# Refining a minibinder against a bulb-type lectin domain

The target was a bulb-type lectin domain-containing protein from Neopterygii, a group of ray-finned fishes, and the sequence used may represent one domain of it. The site lay on several β-strands and their connecting loops, and presented a mix of aromatic, aliphatic and polar side chains.

Target sequence: MSVNFLSKDQELRKGDYLMSNNKQWKAIFQNDGNFVIYGWKPVWASDTYGTDVFRLVMQEDCNLVLYNKDEQARWHTNTHVNGDFRSRLQLTDDGKLLVYKAGEELWSSANSKGIKH

Starting binder, a helical design of 70 residues: DENAPLSEEERRELVEMGKEMTLSAIKYGISDAGMMDPIRWVAEKMGNKRVEKVLRRQHALVMAEYRRRQ

In silico complex, binder last:
């Protein structure tokens, strides 16, 4: 996907990426299992290199999760909320990933690497 | 021209850029394979394929030194 966001229940597979609107930033779920924000150099990573991760899901409960094929969470933002929301993952023109709950920011790559399991 | 020779000043700037790229890769745990995409992307943005060669070489040199110290 070459847009700057994932909507609820959308996912990235290995090799898929988000591109910021200004074209200066790419957030890519790499074939090696890492999820990385690149400008001209890497600026953030989930640190999931070499794990069995398979898909990255922007869930309607507002948690962003890397799952393996057996549906086991290997990494997440710990942003689960009760209820169904218009959740969104967005790559900004400042090179940040943000997780939103119906327009409210719940999580930022600027101050978190997420939680590995 | 995507194959234009690099000036000496351009080459020096790319060497420093490549060092910074690789230091960031170390900081964020990015594999050598993972770094090939951003290196290629920089060369594409600059419109010069010689850029990729310089950055790949700098990545290899910095990583070799880093691994030697581990």
């Amino acid at each position: 996907m070459s847009v700057n966001f994932l909507s609820k229940d959308q996912e990235l597979r290995k090799g898929d990426y988000l591109m910021s609107n200004n074209k200066q930033w790419k957030a890519i779920f790499q074939n090696d299992g890492n999820f990385v924000i690149y400008g001209w150099k890497p600026v953030w990573a989930s640190d999931t290199y070499g794990t069995d991760v398979f898909r990255l899901v922007m869930q309607e409960d507002c948690n962003l999760v890397l799952y393996n094929k057996d549906e086991q969470a290997r990494w997440h933002t710990n942003t689960h909320v009760n209820g169904d929301f218009r959740s969104r993952l967005q790559l900004t023109d400042d090179g940040k990933l943000l997780v939103y709950k119906a327009g409210e920011e719940l999580w930022s790559s600027a101050n978190s690497k997420g939680i590995k399991h | 021209d995507e194959n234009a020779p690099l000036s000496e000043e351009e080459r020096r700037e790319l060497v420093e850029m490549g060092k910074e790229m690789t230091l960031s890769a170390i900081k964020y745990g990015i594999s050598d394979a993972g770094m090939m995409d951003p290196i290629r992307w920089v060369a594409e943005k600059m419109g010069n394929k010689r850029v990729e060669k310089v950055l790949r070489r700098q990545h290899a040199l910095v990583m070799a030194e880093y691994r030697r110290r581990q």

All structures were predicted, and every statement about binding rests on scoring those models, not on measurement. Each mutant was made from the best design so far, called the incumbent, and compared with it. Changes always refer to the binder.

## Around target Pro42

The first mutant was p.Ser24Ile/p.Gly34Thr/p.Pro38Val. Binder Ser24, in helix 1, had rested against target Lys41 and Pro42. In helix 2, the backbone of Gly34 had hydrogen-bonded to target Tyr38, which binder Pro38 also touched. The mutant was predicted to impair binding severely, and could not be placed reliably on the target. Three β-branched side chains may have crowded the interface or strained the helices, but their effects could not be separated.

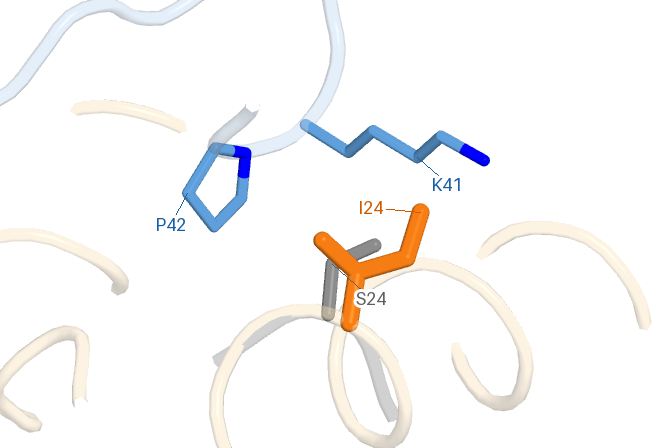
The p.Ser24Ile change, laid onto the incumbent's pose near target Lys41 and Pro42, with the old side chain gray, the new one orange and target residues blue. Only one of the repeated predictions is pictured each time, with dashes for its possible hydrogen bonds; only those that persist from model to model count as bonds in the text.

In p.Ala25Glu, a helix 1 alanine that only grazed target Pro42 became acidic. A much weaker binder was expected. Glu25 reached Pro42, but binder Met35 lost its contact there, while binder Met36 met target Lys26 and Tyr38. A long, charged side chain beside this nonpolar ring probably disturbed the packing.

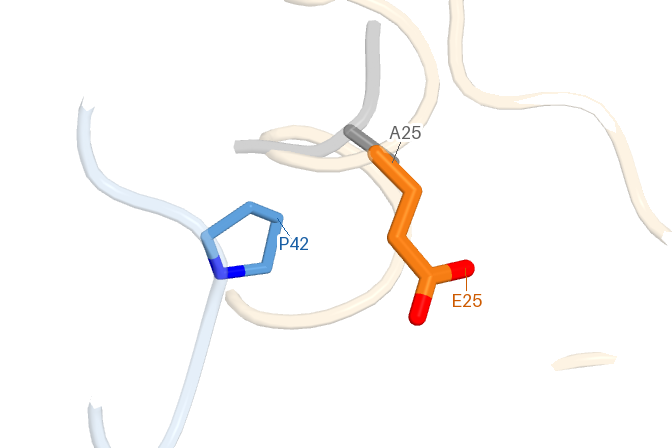
The p.Ala25Glu change beside target Pro42.

Next came p.Gly29Leu/p.Ile30Ala/p.Pro38Val. In the binder's loop, Gly29 had brushed target Asn34 and Ile30 had lain against target Val36 and Pro42; Pro38 had touched target Tyr38. Predicted binding fell sharply, and no dependable pose emerged. Losing a flexible glycine or a hydrophobic contact could have explained this, as could the valine.

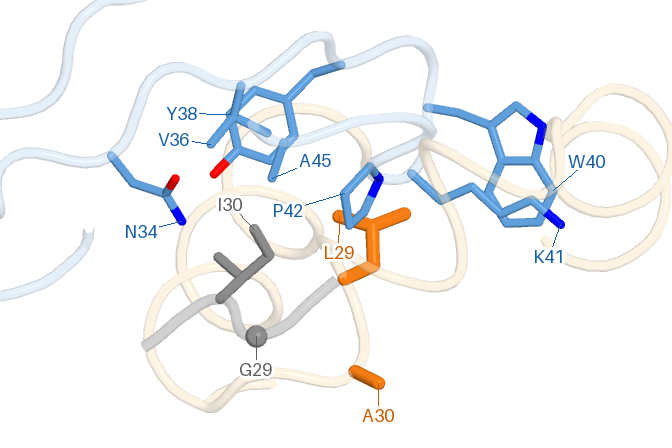
The p.Ile30Ala and p.Gly29Leu changes, laid onto the incumbent's pose near target Asn34, Val36 and Pro42.

The change p.Met35Phe replaced a helix 2 methionine that sat against target Pro42. It was predicted to impair binding greatly. Although larger, Phe35 hardly reached the proline, suggesting that a rigid ring could not follow the path of the flexible methionine.

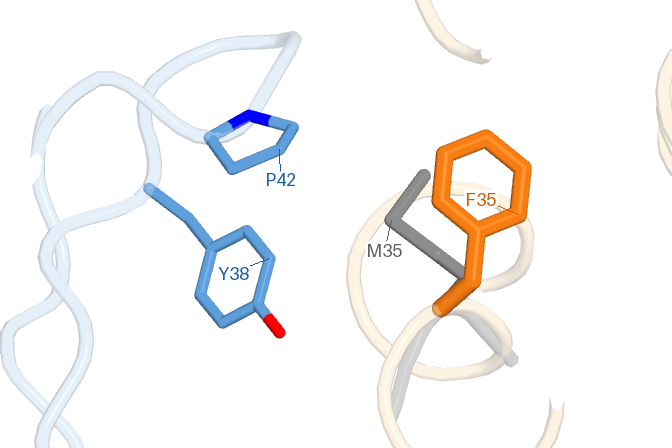
The p.Met35Phe change near target Tyr38 and Pro42.

With p.Ser24Thr, the serine facing target Lys41 and Pro42 gained just a methyl group. This mutant was expected to be a far weaker binder, and its placement was uncertain. The position seemed to leave no room for a branched side chain.

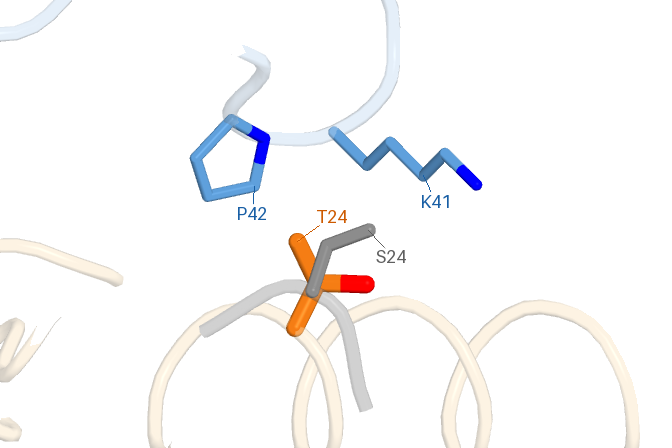
The p.Ser24Thr change beside target Lys41 and Pro42.

## The binder's loop and its flanking helices

Binder Ser31, a loop residue that hydrogen-bonded to target Asp32 and touched target Tyr49, was replaced in p.Ser31Val. The prediction was a large loss of binding. Val31 held no consistent contact with the target, plausibly because it had no hydroxyl to offer the aspartate.

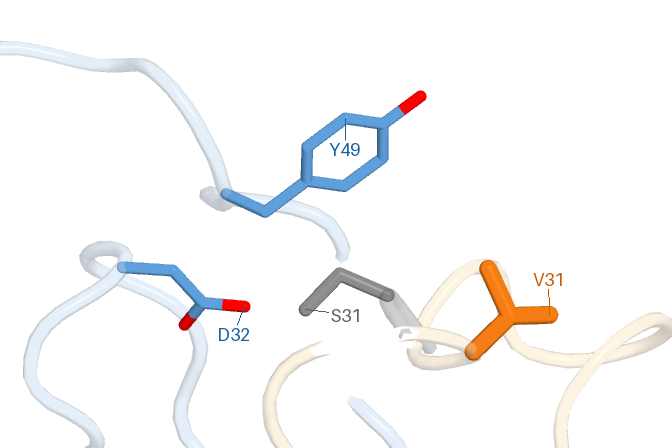
The p.Ser31Val change near target Asp32 and Tyr49.

The mutant p.Tyr28Ser/p.Met35Leu/p.Lys45Ala altered both helices. Binder Tyr28 had covered target Pro42, Val43 and Trp44 and hydrogen-bonded to the Val43 backbone. Met35 had touched target Pro42, and Lys45 had skimmed target Lys23 and Gln24. A far weaker binder was expected, with no trustworthy pose. Serine presumably left much of the tyrosine's patch uncovered, though the other changes may have contributed.

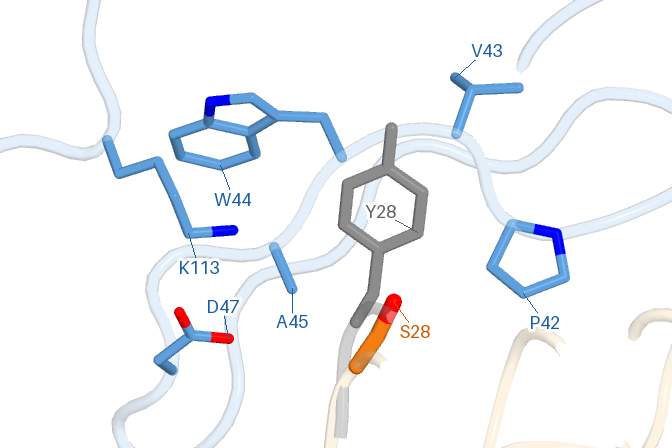
The p.Tyr28Ser change near target Pro42, Val43 and Trp44.

In p.Met21Asn/p.Ile30Thr/p.Asp37Ala, Met21 of helix 1 had lain on target Trp40 and Lys41, Ile30 on target Val36 and Pro42, and Asp37 of helix 2 had just reached target Ile28. The combination was predicted to impair binding heavily, leaving the complex poorly defined. Making two hydrophobic contacts polar was a likely cause, although neither was isolated.

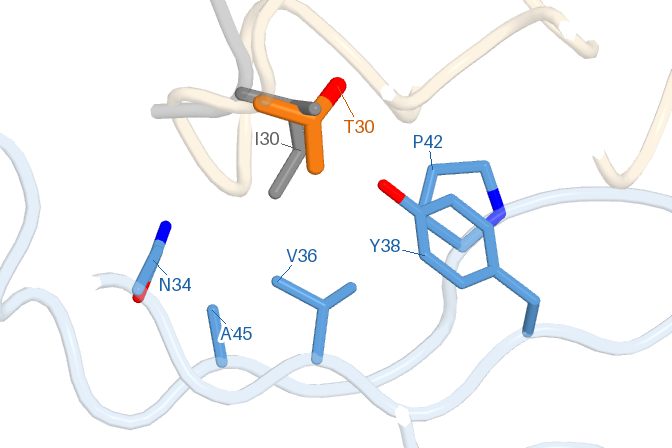
The p.Ile30Thr change among target Val36, Tyr38 and Pro42.

The single change p.Ile30Lys put a charge where isoleucine had met target Val36 and Pro42. Modelled binding suffered greatly, and the binder found no convincing position. Burying a charged amine against nonpolar side chains was probably too costly.

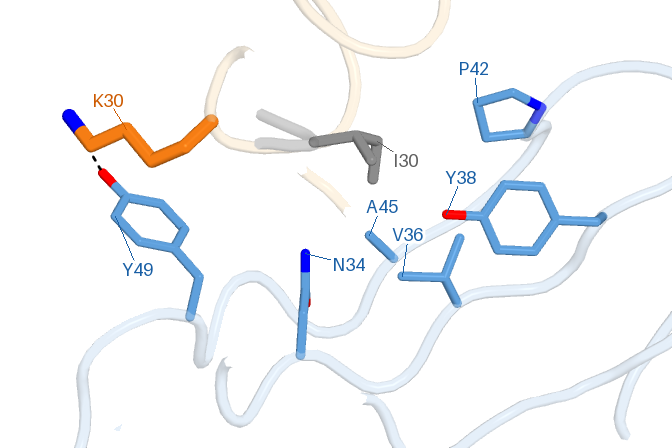
The p.Ile30Lys change among target Val36, Tyr38 and Pro42.

All three residues replaced in p.Met17Glu/p.Glu20Gln/p.Met21Asn lay in helix 1 and touched target Trp40, with Met21 also reaching target Lys41. This was expected to be a much weaker binder, and its pose was unreliable. Together, the changes may have stripped the tryptophan of its nonpolar cover.

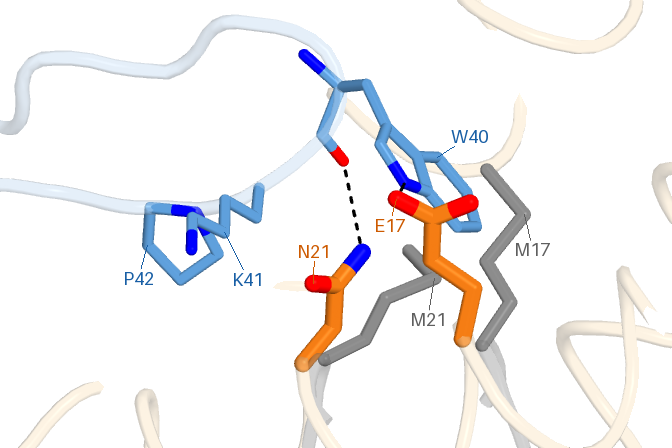
The p.Met21Asn and p.Met17Glu changes near target Trp40, Lys41 and Pro42.

## Along the target from Tyr38 to Ala45

The mutant p.Tyr28Trp/p.Gly34Leu/p.Asp37Glu replaced the tyrosine on target Pro42, Val43 and Trp44, the glycine bonded to target Tyr38, and the aspartate grazing target Ile28. It was predicted to improve binding and became the incumbent. Trp28 retained the tyrosine's packing partners and added target Ala45 and Lys113, while Leu34 met target Gln30 and Asp32. Glu37 made no lasting contact, and the hydrogen bonds to the Val43 backbone and Tyr38 disappeared. Broader packing may have outweighed those losses, but no single change could be credited.

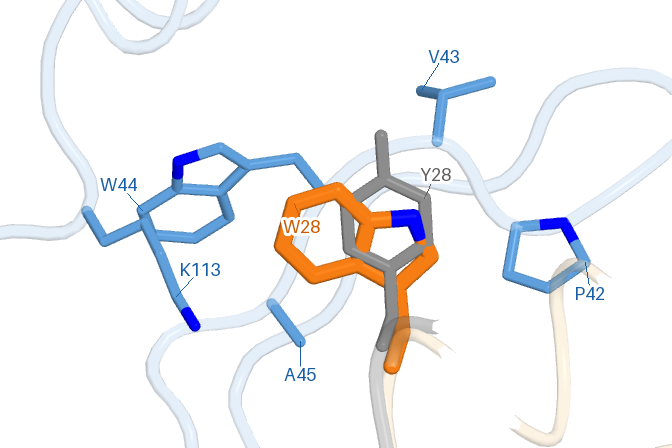
The p.Tyr28Trp change near target Pro42, Val43, Trp44, Ala45 and Lys113.

From this design came p.Met17Trp/p.Ala25Met/p.Ile30Leu. Met17 had touched target Trp40, Ala25 had grazed target Pro42, and Ile30 now contacted target Tyr38 as well as Val36 and Pro42. The models pointed to a far weaker binder with no settled pose. All three replacements were hydrophobic, so size or shape was the likelier problem.

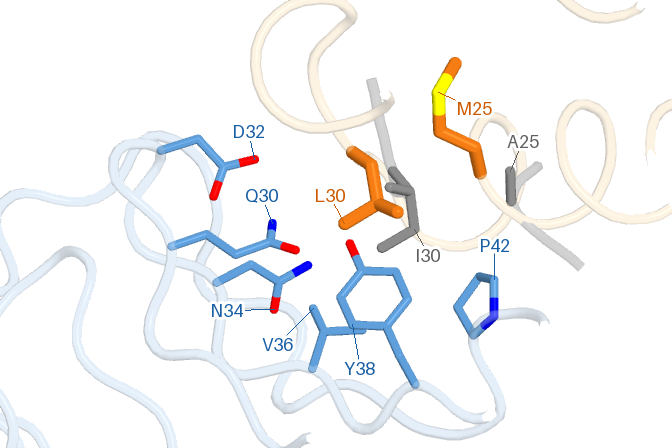
The p.Ile30Leu and p.Ala25Met changes near target Val36, Tyr38 and Pro42.

The change p.Ser24Thr was then made in the new incumbent, where the serine still faced target Lys41 and Pro42. It was again predicted to impair binding severely, with no reliable placement. The same result in two backgrounds strengthened the case for a tight fit here.

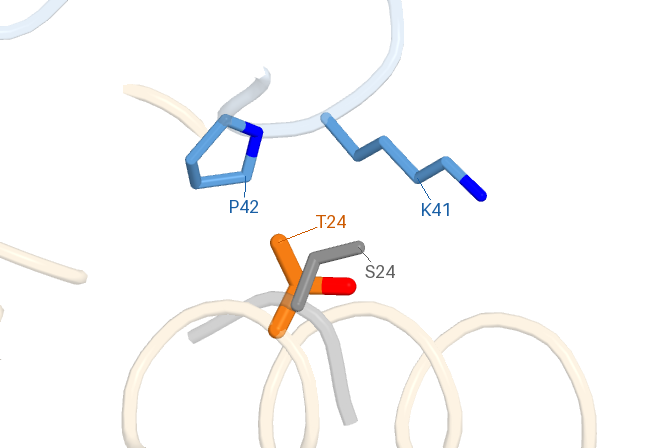
The p.Ser24Thr change next to target Lys41 and Pro42.

In p.Pro38His, the helix 2 proline touching target Tyr38 gave way to histidine. The mutant was expected to be a stronger binder and was carried forward. His38 kept the Tyr38 contact, reached target Trp40 and hydrogen-bonded to the backbone of target Gly39 and Trp40, although binder Leu34 lost touch with target Asp32. A ring able both to pack and to hydrogen-bond seemed to suit this target loop, and valine, present in two earlier mutants, had lacked such a polar group.

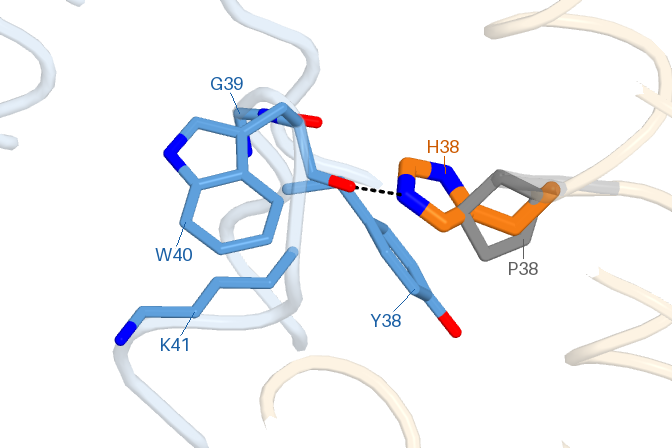
The p.Pro38His change beside target Tyr38, Gly39, Trp40 and Lys41.

## Helix 3 and the flanks of the site

The change p.Val51Lys affected a helix 3 residue with no regular target contact. Predicted binding was essentially unchanged, and the incumbent stayed. Lys51 was also out of reach of the target, which probably explained the indifference.

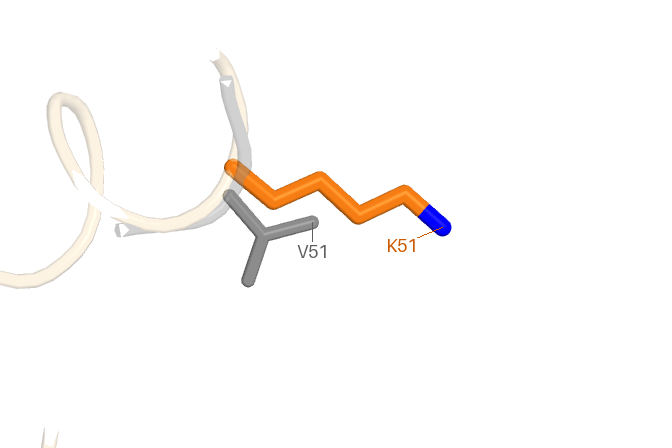
The p.Val51Lys change, with no target residue close enough to be drawn.

In p.Ile30Val/p.Leu34Ile/p.Trp41Phe, Ile30 had touched target Val36, Tyr38 and Pro42, Leu34 had touched target Gln30, and Trp41 of helix 2 had spanned target Met19, Trp25 and Lys26. A weaker binder was expected, so the changes were dropped. Ile34 added target Asp32, but Val30 lost Tyr38, Phe41 made no stable contact, and binder Val42 parted from target Trp40. The smaller side chains at 30 and 41 may have loosened the fit.

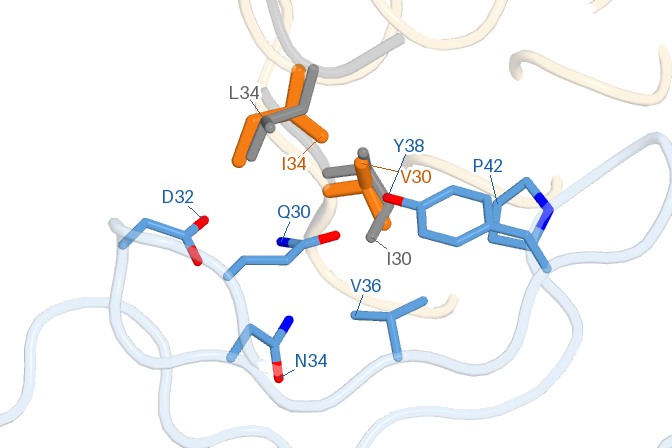
The p.Ile30Val and p.Leu34Ile changes near target Gln30, Asp32, Val36, Tyr38 and Pro42.

The mutant p.Trp28Leu/p.Leu34Ala/p.Met46Leu followed. Trp28 had covered target Pro42 through Ala45 and Lys113, its backbone hydrogen-bonding to target Asn34. Leu34 had touched target Gln30, and Met46 in helix 2 had no steady partner. These changes were predicted to improve binding, giving a new incumbent. Leu28 kept only Pro42, Val43 and Trp44, Ala34 merely skimmed the target, and Leu46 stayed clear of it. Binder Ile30 lost target Tyr38, but binder Ser31 recovered its hydrogen bond to target Asp32 and its contact with Tyr49, both absent in the preceding incumbent. Less bulk may have let the loop settle, though the contacts did not fully explain the gain.

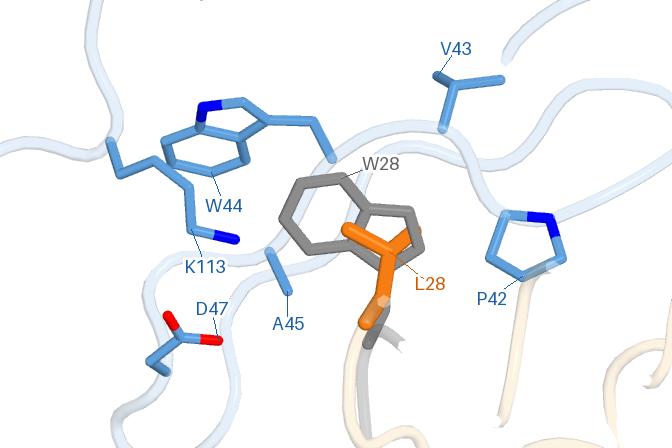
The p.Trp28Leu change near target Pro42, Val43, Trp44, Ala45 and Lys113.

The change p.Glu20Asp shortened a helix 1 residue that now formed a salt bridge with target Lys41. The mutant was expected to bind about equally well, and the incumbent was retained. Asp20 preserved the salt bridge and also lay against the lysine, suggesting that either acid could reach it.

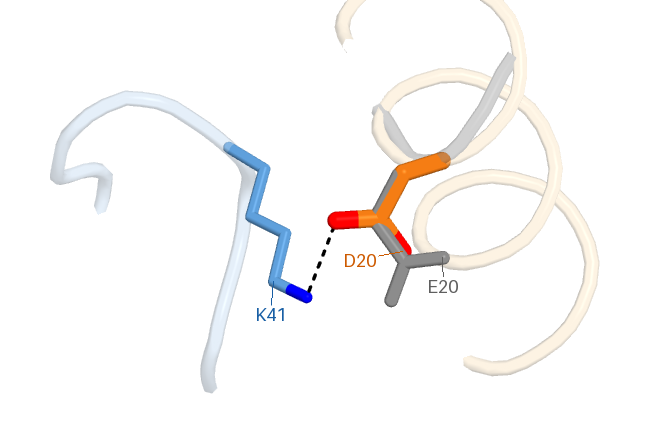
The p.Glu20Asp change beside target Lys41.

## The interface as a whole

The best design was p.Tyr28Leu/p.Gly34Ala/p.Asp37Glu/p.Pro38His/p.Met46Leu relative to the start. It was expected to be a far stronger binder than the starting design, and its interface was modelled with confidence.

Final sequence: DENAPLSEEERRELVEMGKEMTLSAIKLGISDAAMMEHIRWVAEKLGNKRVEKVLRRQHALVMAEYRRRQ

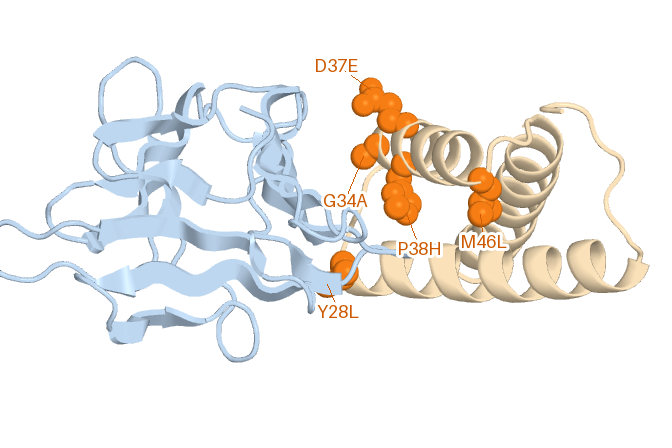
The final complex, with the target pale blue, the binder pale orange and side chains that differ from the start as orange spheres.

The predictions favored a close, largely nonpolar fit around target Trp40 and Pro42. Binder Met17, Met21 and Val42 covered Trp40, while Ser24, Leu28, Ile30 and Met35 surrounded Pro42. Single changes supported a small serine at binder position 24, alanine at 25, a hydrophobic residue at 30 and flexible methionine at 35. Position 28 accommodated tyrosine, tryptophan or leucine, and position 34 glycine, leucine or alanine. Binder Trp41, on target Met19 and Lys26, appeared worth keeping, though it was never changed alone.

Among polar contacts, the models favored binder His38, which packed against target Tyr38 and Trp40 and hydrogen-bonded to the Trp40 backbone, and binder Ser31 facing target Asp32. Either acid served at binder position 20, opposite target Lys41. They disfavored branching at binder position 24, glutamate at 25, lysine at 30, valine at 31 and phenylalanine at 35. On this target, matching shape and placing hydrogen bonds appeared to matter more than adding bulk.